Side-chain replacements in a nanobody against a Burkholderia DUF7716 protein

The starting design is a 118-residue nanobody that rests against helices and an adjoining loop of its target, a DUF7716 domain-containing protein from Burkholderia. All structures and effects described here come from a structure prediction model, and real binding may differ.

Target sequence: MLSTPATTASLKHILEHPGDFSGWLSLPPMPWTLDTDGAFIEDPDDPEADTPPTTAPHPDWRVTLNSTTIEDIVINAHDQVDEPSIAQLFDAFVYYVENDEFILL

Starting nanobody: QVQLVESGGGLVQPGGSLRLSCAASGFTFGDYSMIWVRQAPGKGPEWIAYIYRIGLEARDDSTKGRFTISRDNAKNTLYLQMTSLKPEDTALYYCARVDIAEGEIDYRGPGTQVTVSS

Folding the sequences together gives this model.
Amino acid sequence: MLSTPATTASLKHILEHPGDFSGWLSLPPMPWTLDTDGAFIEDPDDPEADTPPTTAPHPDWRVTLNSTTIEDIVINAHDQVDEPSIAQLFDAFVYYVENDEFILL
Amino acid sequence: QVQLVESGGGLVQPGGSLRLSCAASGFTFGDYSMIWVRQAPGKGPEWIAYIYRIGLEARDDSTKGRFTISRDNAKNTLYLQMTSLKPEDTALYYCARVDIAEGEIDYRGPGTQVTVSS
């Protein structure tokens, strides 16, 4: 099996289009901004695994959240606020990474 | 207009502690992420600690947990608590405002000098 190429996108794009991605988001070390590029990684043998991959695209990067969790974060924000801003979506993402909870908006 | 004014620097012996303050005005302080940066003579700027507008902090590992960033949005003030100071911490320390959409510093203060000498 050829290695699956990582899908790279900015946090802004990811949060605006959360359904377009699959796998686990890997990010460089904090701090993050909307301009920060991340990469989605899949295990080609188990693309639906609930365990994060052990290898990031760069040794300093950390694996953060599965794409379905990121999608849930965005959906949850829309459940709380009719039109959440990109700054609110960013807050919700960072909060969830650090607290494993949905933010209260 | 945006203003950031640092204070709390000075001369301190190795092993000592300082608390730096950054008073912010001219903008809604709670809407912005903030950063502390230091610059030693003849060296490039080095970010120290970052605080998201939601209060979560990120720190550069080079300080090994000796420096803690915090904010008091009611007082429009950013803080840097420094402990176990070393001569290599000698630098101009300044606070800055970060535009999260661009990932860039858009305003900085003039800085406060910290000098750690044995």

Residues are numbered sequentially along each chain, without an antibody numbering scheme. Most contacts come from the nanobody's second binding loop, CDR2. Its Y52 lies against target M30, F90 and V94 and hydrogen-bonds to the backbone of target W32, while R53 forms a salt bridge with target D91. Nanobody I54 meets target D91, Y95 and I103, and L56 meets target V94 and E98. Along the target loop, M30 and P31 are covered by nanobody W47, Y50 and A58. In CDR3, I100 touches target L34, A87 and F90 and shares a backbone hydrogen bond with L34.

Each mutant is made from, and compared with, the working design, meaning the best so far. Replacements always refer to the nanobody.

1. Y52W is predicted to impair binding severely. The mutant cannot be placed reliably on the target, so its contacts are unknown. The larger tryptophan probably cannot both fit among target M30, F90 and V94 and reproduce the tyrosine's hydrogen bond.

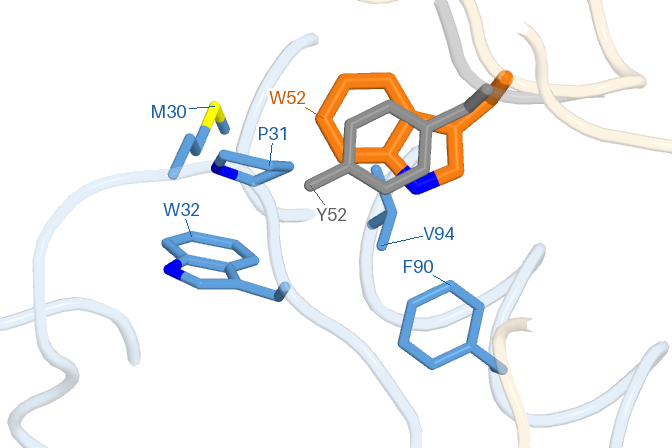
Y52W, with the old side chain in gray, the new one in orange, and target M30, P31, W32, F90 and V94 in blue. In every panel, a dashed line is a polar contact in that particular model; the description keeps to bonds found in a majority of the models.

2. For R53Y, the predicted effect is strongly negative. Tyrosine has no positive charge to pair with target D91, which may be why no dependable binding arrangement emerges.

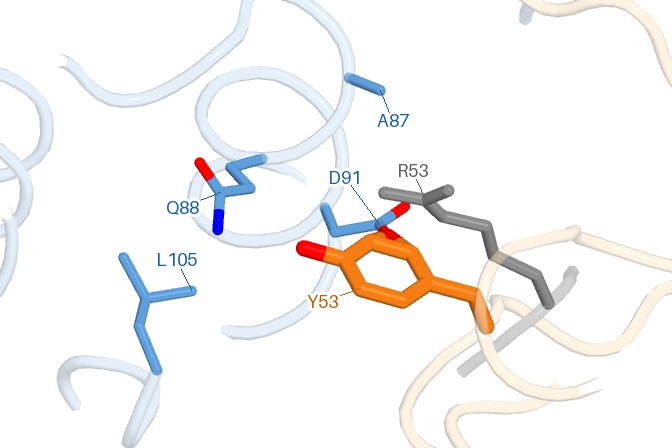
R53Y with target A87, Q88, D91 and L105.

3. With I54L, the modelled interface deteriorates sharply, and the nanobody's position becomes uncertain. Leucine has the size and hydrophobic character of isoleucine but branches farther from the backbone. Shape therefore seems to matter against target D91, Y95 and I103.

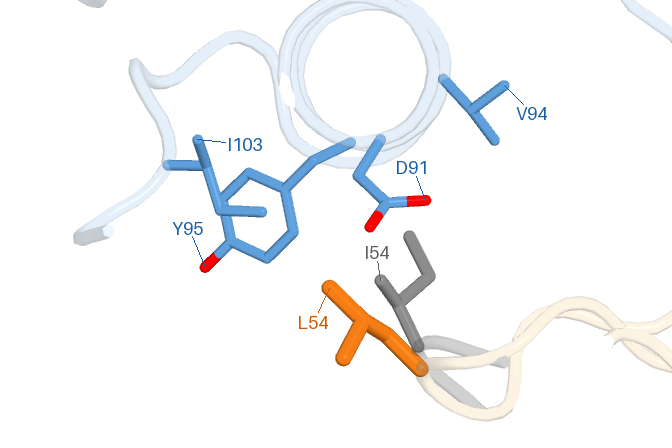
I54L beside target D91, V94, Y95 and I103.

4. R53K has a strongly negative predicted effect and leaves the complex poorly defined. Lysine keeps the positive charge, so the pairing with target D91 may also depend on arginine's longer reach and its flat guanidinium group, which can donate several hydrogen bonds.

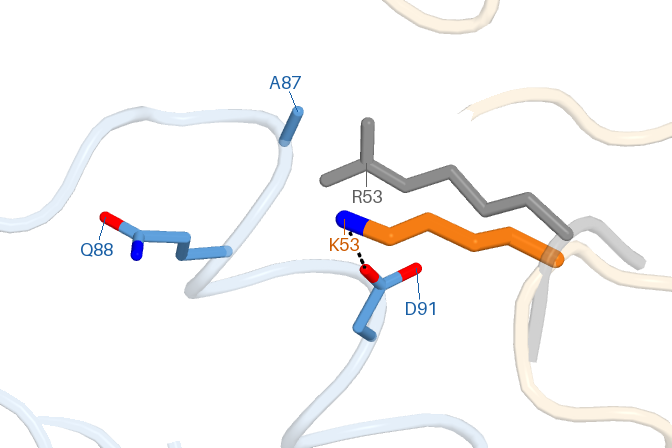
R53K near target A87, Q88 and D91.

5. A58M is predicted to impair binding. The alanine's methyl group sits against target M30, and a long methionine may crowd that spot, though the mutant's placement is too uncertain to confirm a clash.

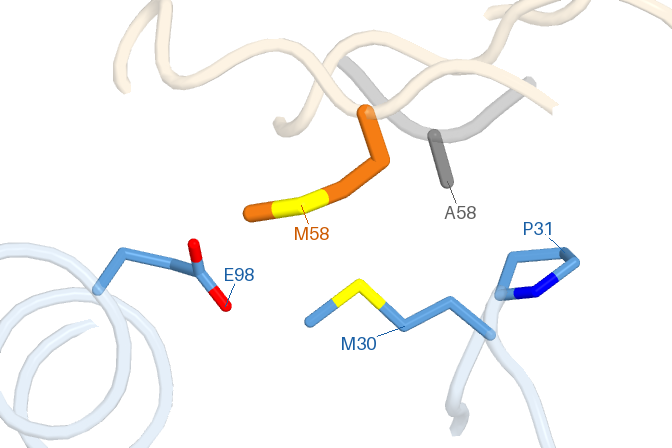
A58M with target M30, P31 and E98.

6. The modelled interface deteriorates with I54K, and no trustworthy contacts can be assigned. A flexible, charged side chain is plausibly a poor substitute for isoleucine against target Y95 and I103, even with the acidic D91 nearby.

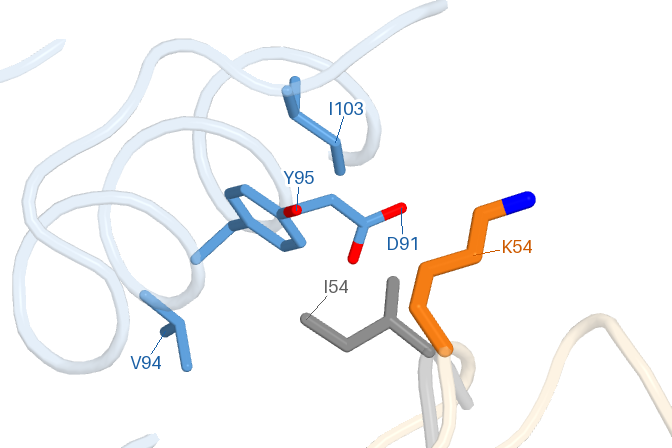
I54K beside target D91, V94, Y95 and I103.

7. Together, Y52W and I100L are predicted to impair binding severely. The mutant has no well-defined position, so it is unclear whether leucine could keep the isoleucine's contacts with target L34, A87 and F90. Because Y52W is already very damaging alone, the pair says little about I100L.

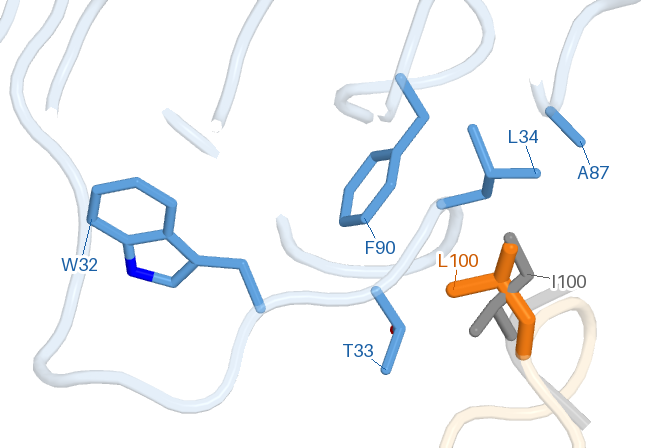
I100L with target W32, T33, L34, A87 and F90.

8. The predicted effect of I54F is negative, again without a reliable arrangement of the two proteins. A rigid ring may fit poorly where isoleucine meets target D91, Y95 and I103. Taken with leucine and lysine, this suggests a preference for isoleucine's particular shape.

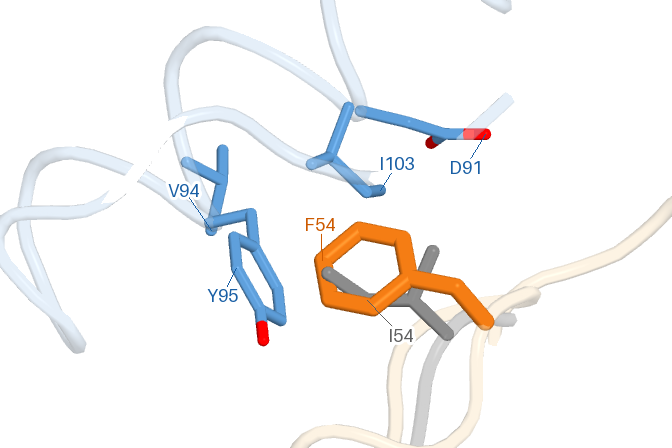
I54F beside target D91, V94, Y95 and I103.

9. A101E is predicted to improve binding. Alanine only grazes target L34 and D35, whereas glutamate rests against L34 and reaches target K12 to form a salt bridge. Its added length and charge probably account for the gain, and A101E enters the working design.

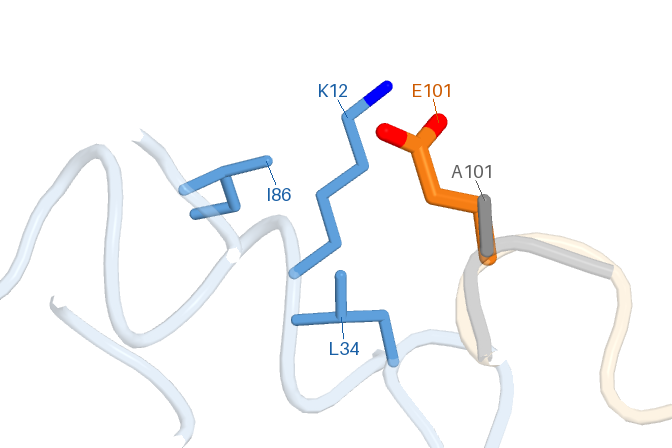
A101E with target K12, L34 and I86.

10. With V98T, the modelled interface improves. Valine only brushes target T33, and threonine makes no lasting target contact. Elsewhere, however, nanobody E101 gains backbone hydrogen bonds to target T33 and the main chain of D35, and nanobody L56 regains contact with target V94. The effect seems indirect, perhaps through a better seating of CDR3. V98T is kept.

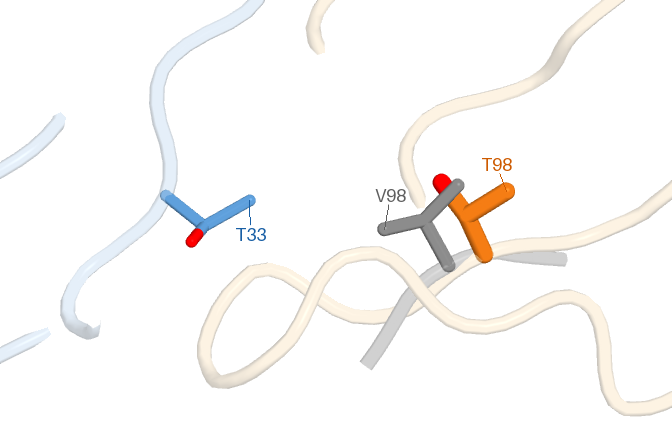
V98T near target T33.

11. R53L makes the modelled interface deteriorate greatly, leaving no convincing placement. Leucine cannot form the salt bridge to target D91. Aromatic, aliphatic and even positively charged substitutes all fare badly here, which points to a need for both arginine's charge and its geometry.

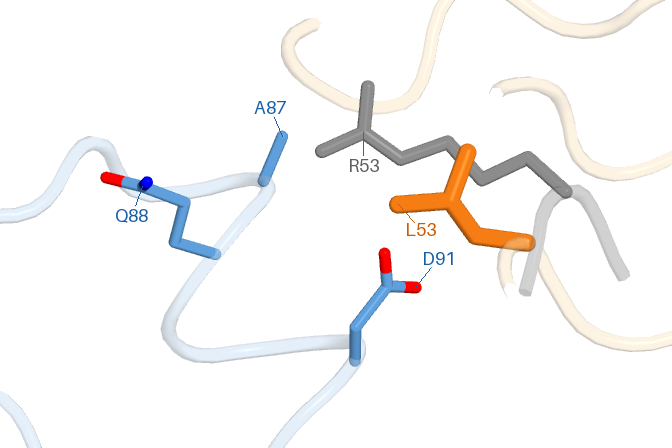
R53L near target A87, Q88 and D91.

12. For G103N, the predicted effect is negative. Asparagine lies against target T33, which glycine hardly reaches, but nanobody E101 loses its backbone hydrogen bonds to target T33 and D35. The new side chain may displace CDR3, at a cost that outweighs both the added contact and the relief of a close approach between the negative charges of E101 and D35.

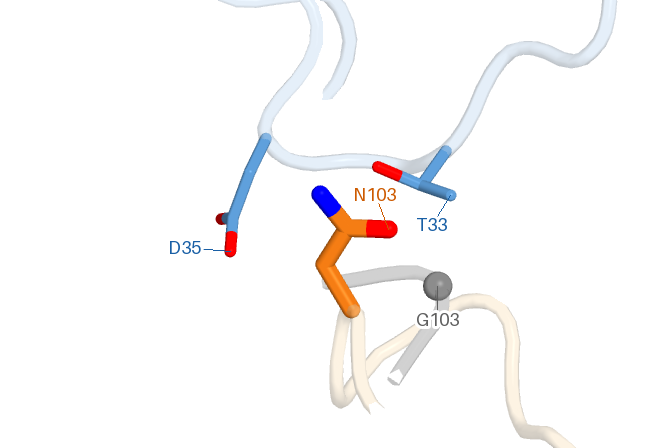
G103N with target T33 and D35.

13. S33D and E102R in combination are predicted to improve binding. Nanobody position 33 has no stable target contact before or after. At position 102, a glutamate close to the likewise negative target D35 becomes an arginine that forms a salt bridge with it, while nanobody R53 loses its packing against target D91. The charge reversal is a plausible explanation, but neither replacement is tested alone. Both are carried forward.

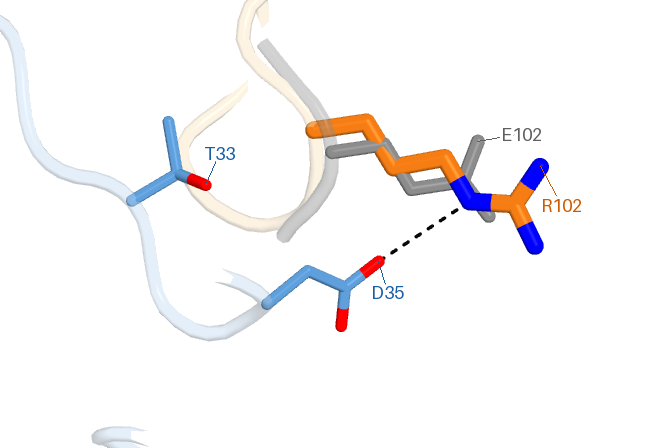
E102R with target T33 and D35.

14. The predicted effect of Y52E is strongly negative, and the mutant finds no secure position. Glutamate removes the aromatic ring and would put a charge among the nonpolar target residues M30, F90 and V94, where shedding its water is likely to be costly.

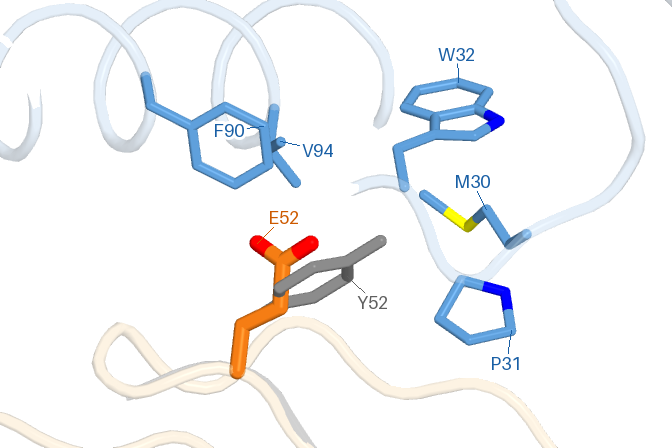
Y52E, laid onto the earlier design's pose, with target M30, P31, W32, F90 and V94.

15. Y52L is predicted to impair binding severely, with no dependable model of the complex. Leucine is hydrophobic but lacks the flat ring and the hydroxyl that can bond to the backbone of target W32. Tyrosine appears to unite a fit and a hydrogen bond that tryptophan, glutamate and leucine cannot match.

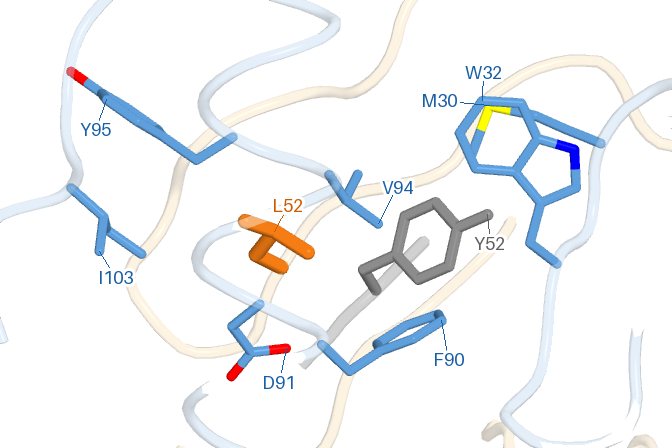
Y52L with target M30, W32, F90, D91, V94, Y95 and I103.

16. The modelled interface improves with R59K. Arginine forms a salt bridge with target E98 in the working design, and lysine preserves it while also lying against that glutamate. The slimmer side chain may simply fit more closely, in contrast to the same exchange at nanobody position 53. R59K joins the working design.

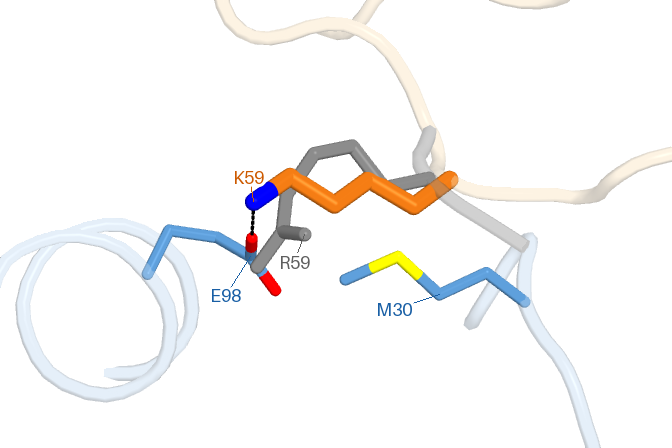
R59K near target M30 and E98.

17. For A58V, the predicted effect is roughly neutral. Valine touches target M30 and P31 as alanine does, although nanobody L56 loses contact with target Y95 and nanobody K59 loses its salt bridge to target E98. A little extra bulk seems tolerable but brings no advantage, so alanine stays.

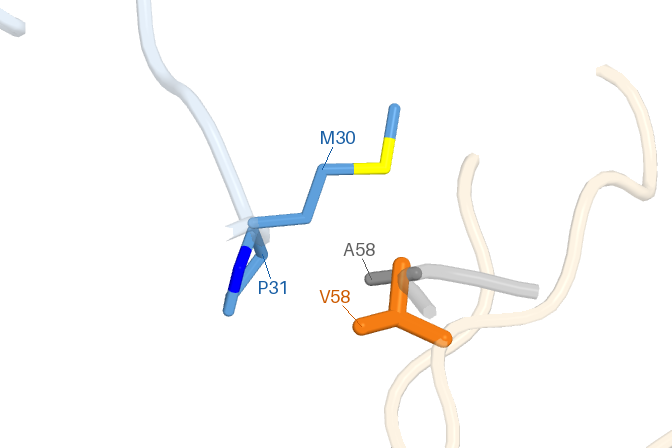
A58V beside target M30 and P31.

18. With A58S and R102K together, the modelled interface deteriorates sharply. Serine keeps the contact with target P31 but loses M30, and the salt bridge from nanobody K59 to target E98 disappears. Nanobody R102 by now only skims target T33 and D35, as does the lysine. Lost nonpolar contact may matter, since A58V gives up the same salt bridge without evident cost, but the effects of the two replacements cannot be separated.

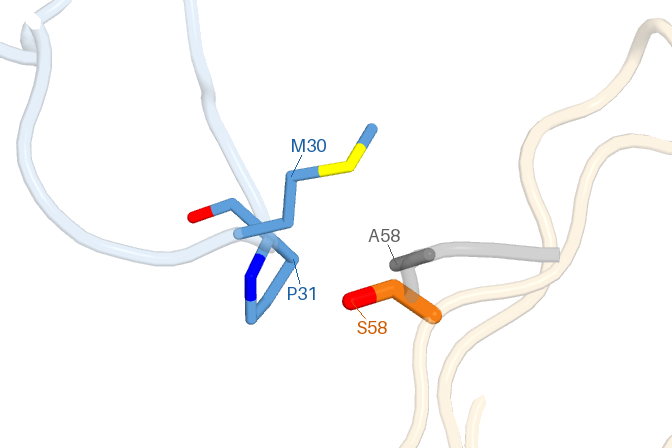
A58S beside target M30 and P31.

19. L56F is predicted to impair binding. Phenylalanine retains the leucine's contacts with target Y95 and E98 but gives up V94. Nanobody I54 picks up V94 while losing target I103, and nanobody Y52 loses a contact with target P31. The larger ring seems to disturb the fit of its CDR2 neighbours, and leucine is retained.

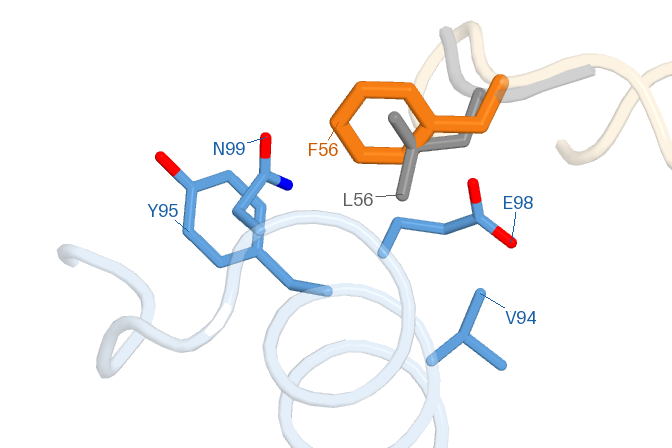
L56F with target V94, Y95, E98 and N99.

The best design overall is mutant 16, which carries S33D, R59K, V98T, A101E and E102R. Its interface is modelled with confidence, and its predicted binding is far better than that of the starting design.

Final nanobody: QVQLVESGGGLVQPGGSLRLSCAASGFTFGDYDMIWVRQAPGKGPEWIAYIYRIGLEAKDDSTKGRFTISRDNAKNTLYLQMTSLKPEDTALYYCARTDIERGEIDYRGPGTQVTVSS

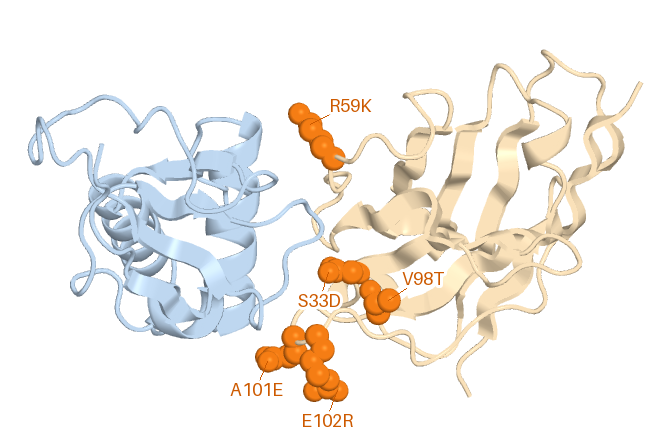
The final complex, with the target in pale blue, the nanobody in pale orange, and side chains that differ from the start as orange spheres.

Against this target, the predictions favor a closely fitted CDR2. Tyrosine at position 52 covers target M30, P31, F90 and V94 and bonds to the W32 backbone, arginine at 53 pairs with target D91, and isoleucine at 54 and leucine at 56 lie along the target helix around Y95. Every replacement tried at these positions is unfavorable, even the conservative ones. Nanobody position 58 suits a small nonpolar residue, alanine or valine, and position 59 does better with lysine than arginine opposite target E98.

In CDR3, the predictions favor backbone hydrogen bonds from I100 and E101 to the target loop from T33 to D35, apparently helped by threonine at nanobody position 98 and glycine at 103. Glutamate is preferred to alanine at 101, where it rests on target L34, although in the final model it lacks the salt bridge to target K12 and lies near the like charge of D35. Arginine at nanobody position 102 is supported only in combination with aspartate at 33. The changes to avoid are those that alter the shape or charge of nanobody positions 52 to 54, add substantial bulk at 56 or 58, or gain a side-chain contact at the expense of the CDR3 backbone hydrogen bonds.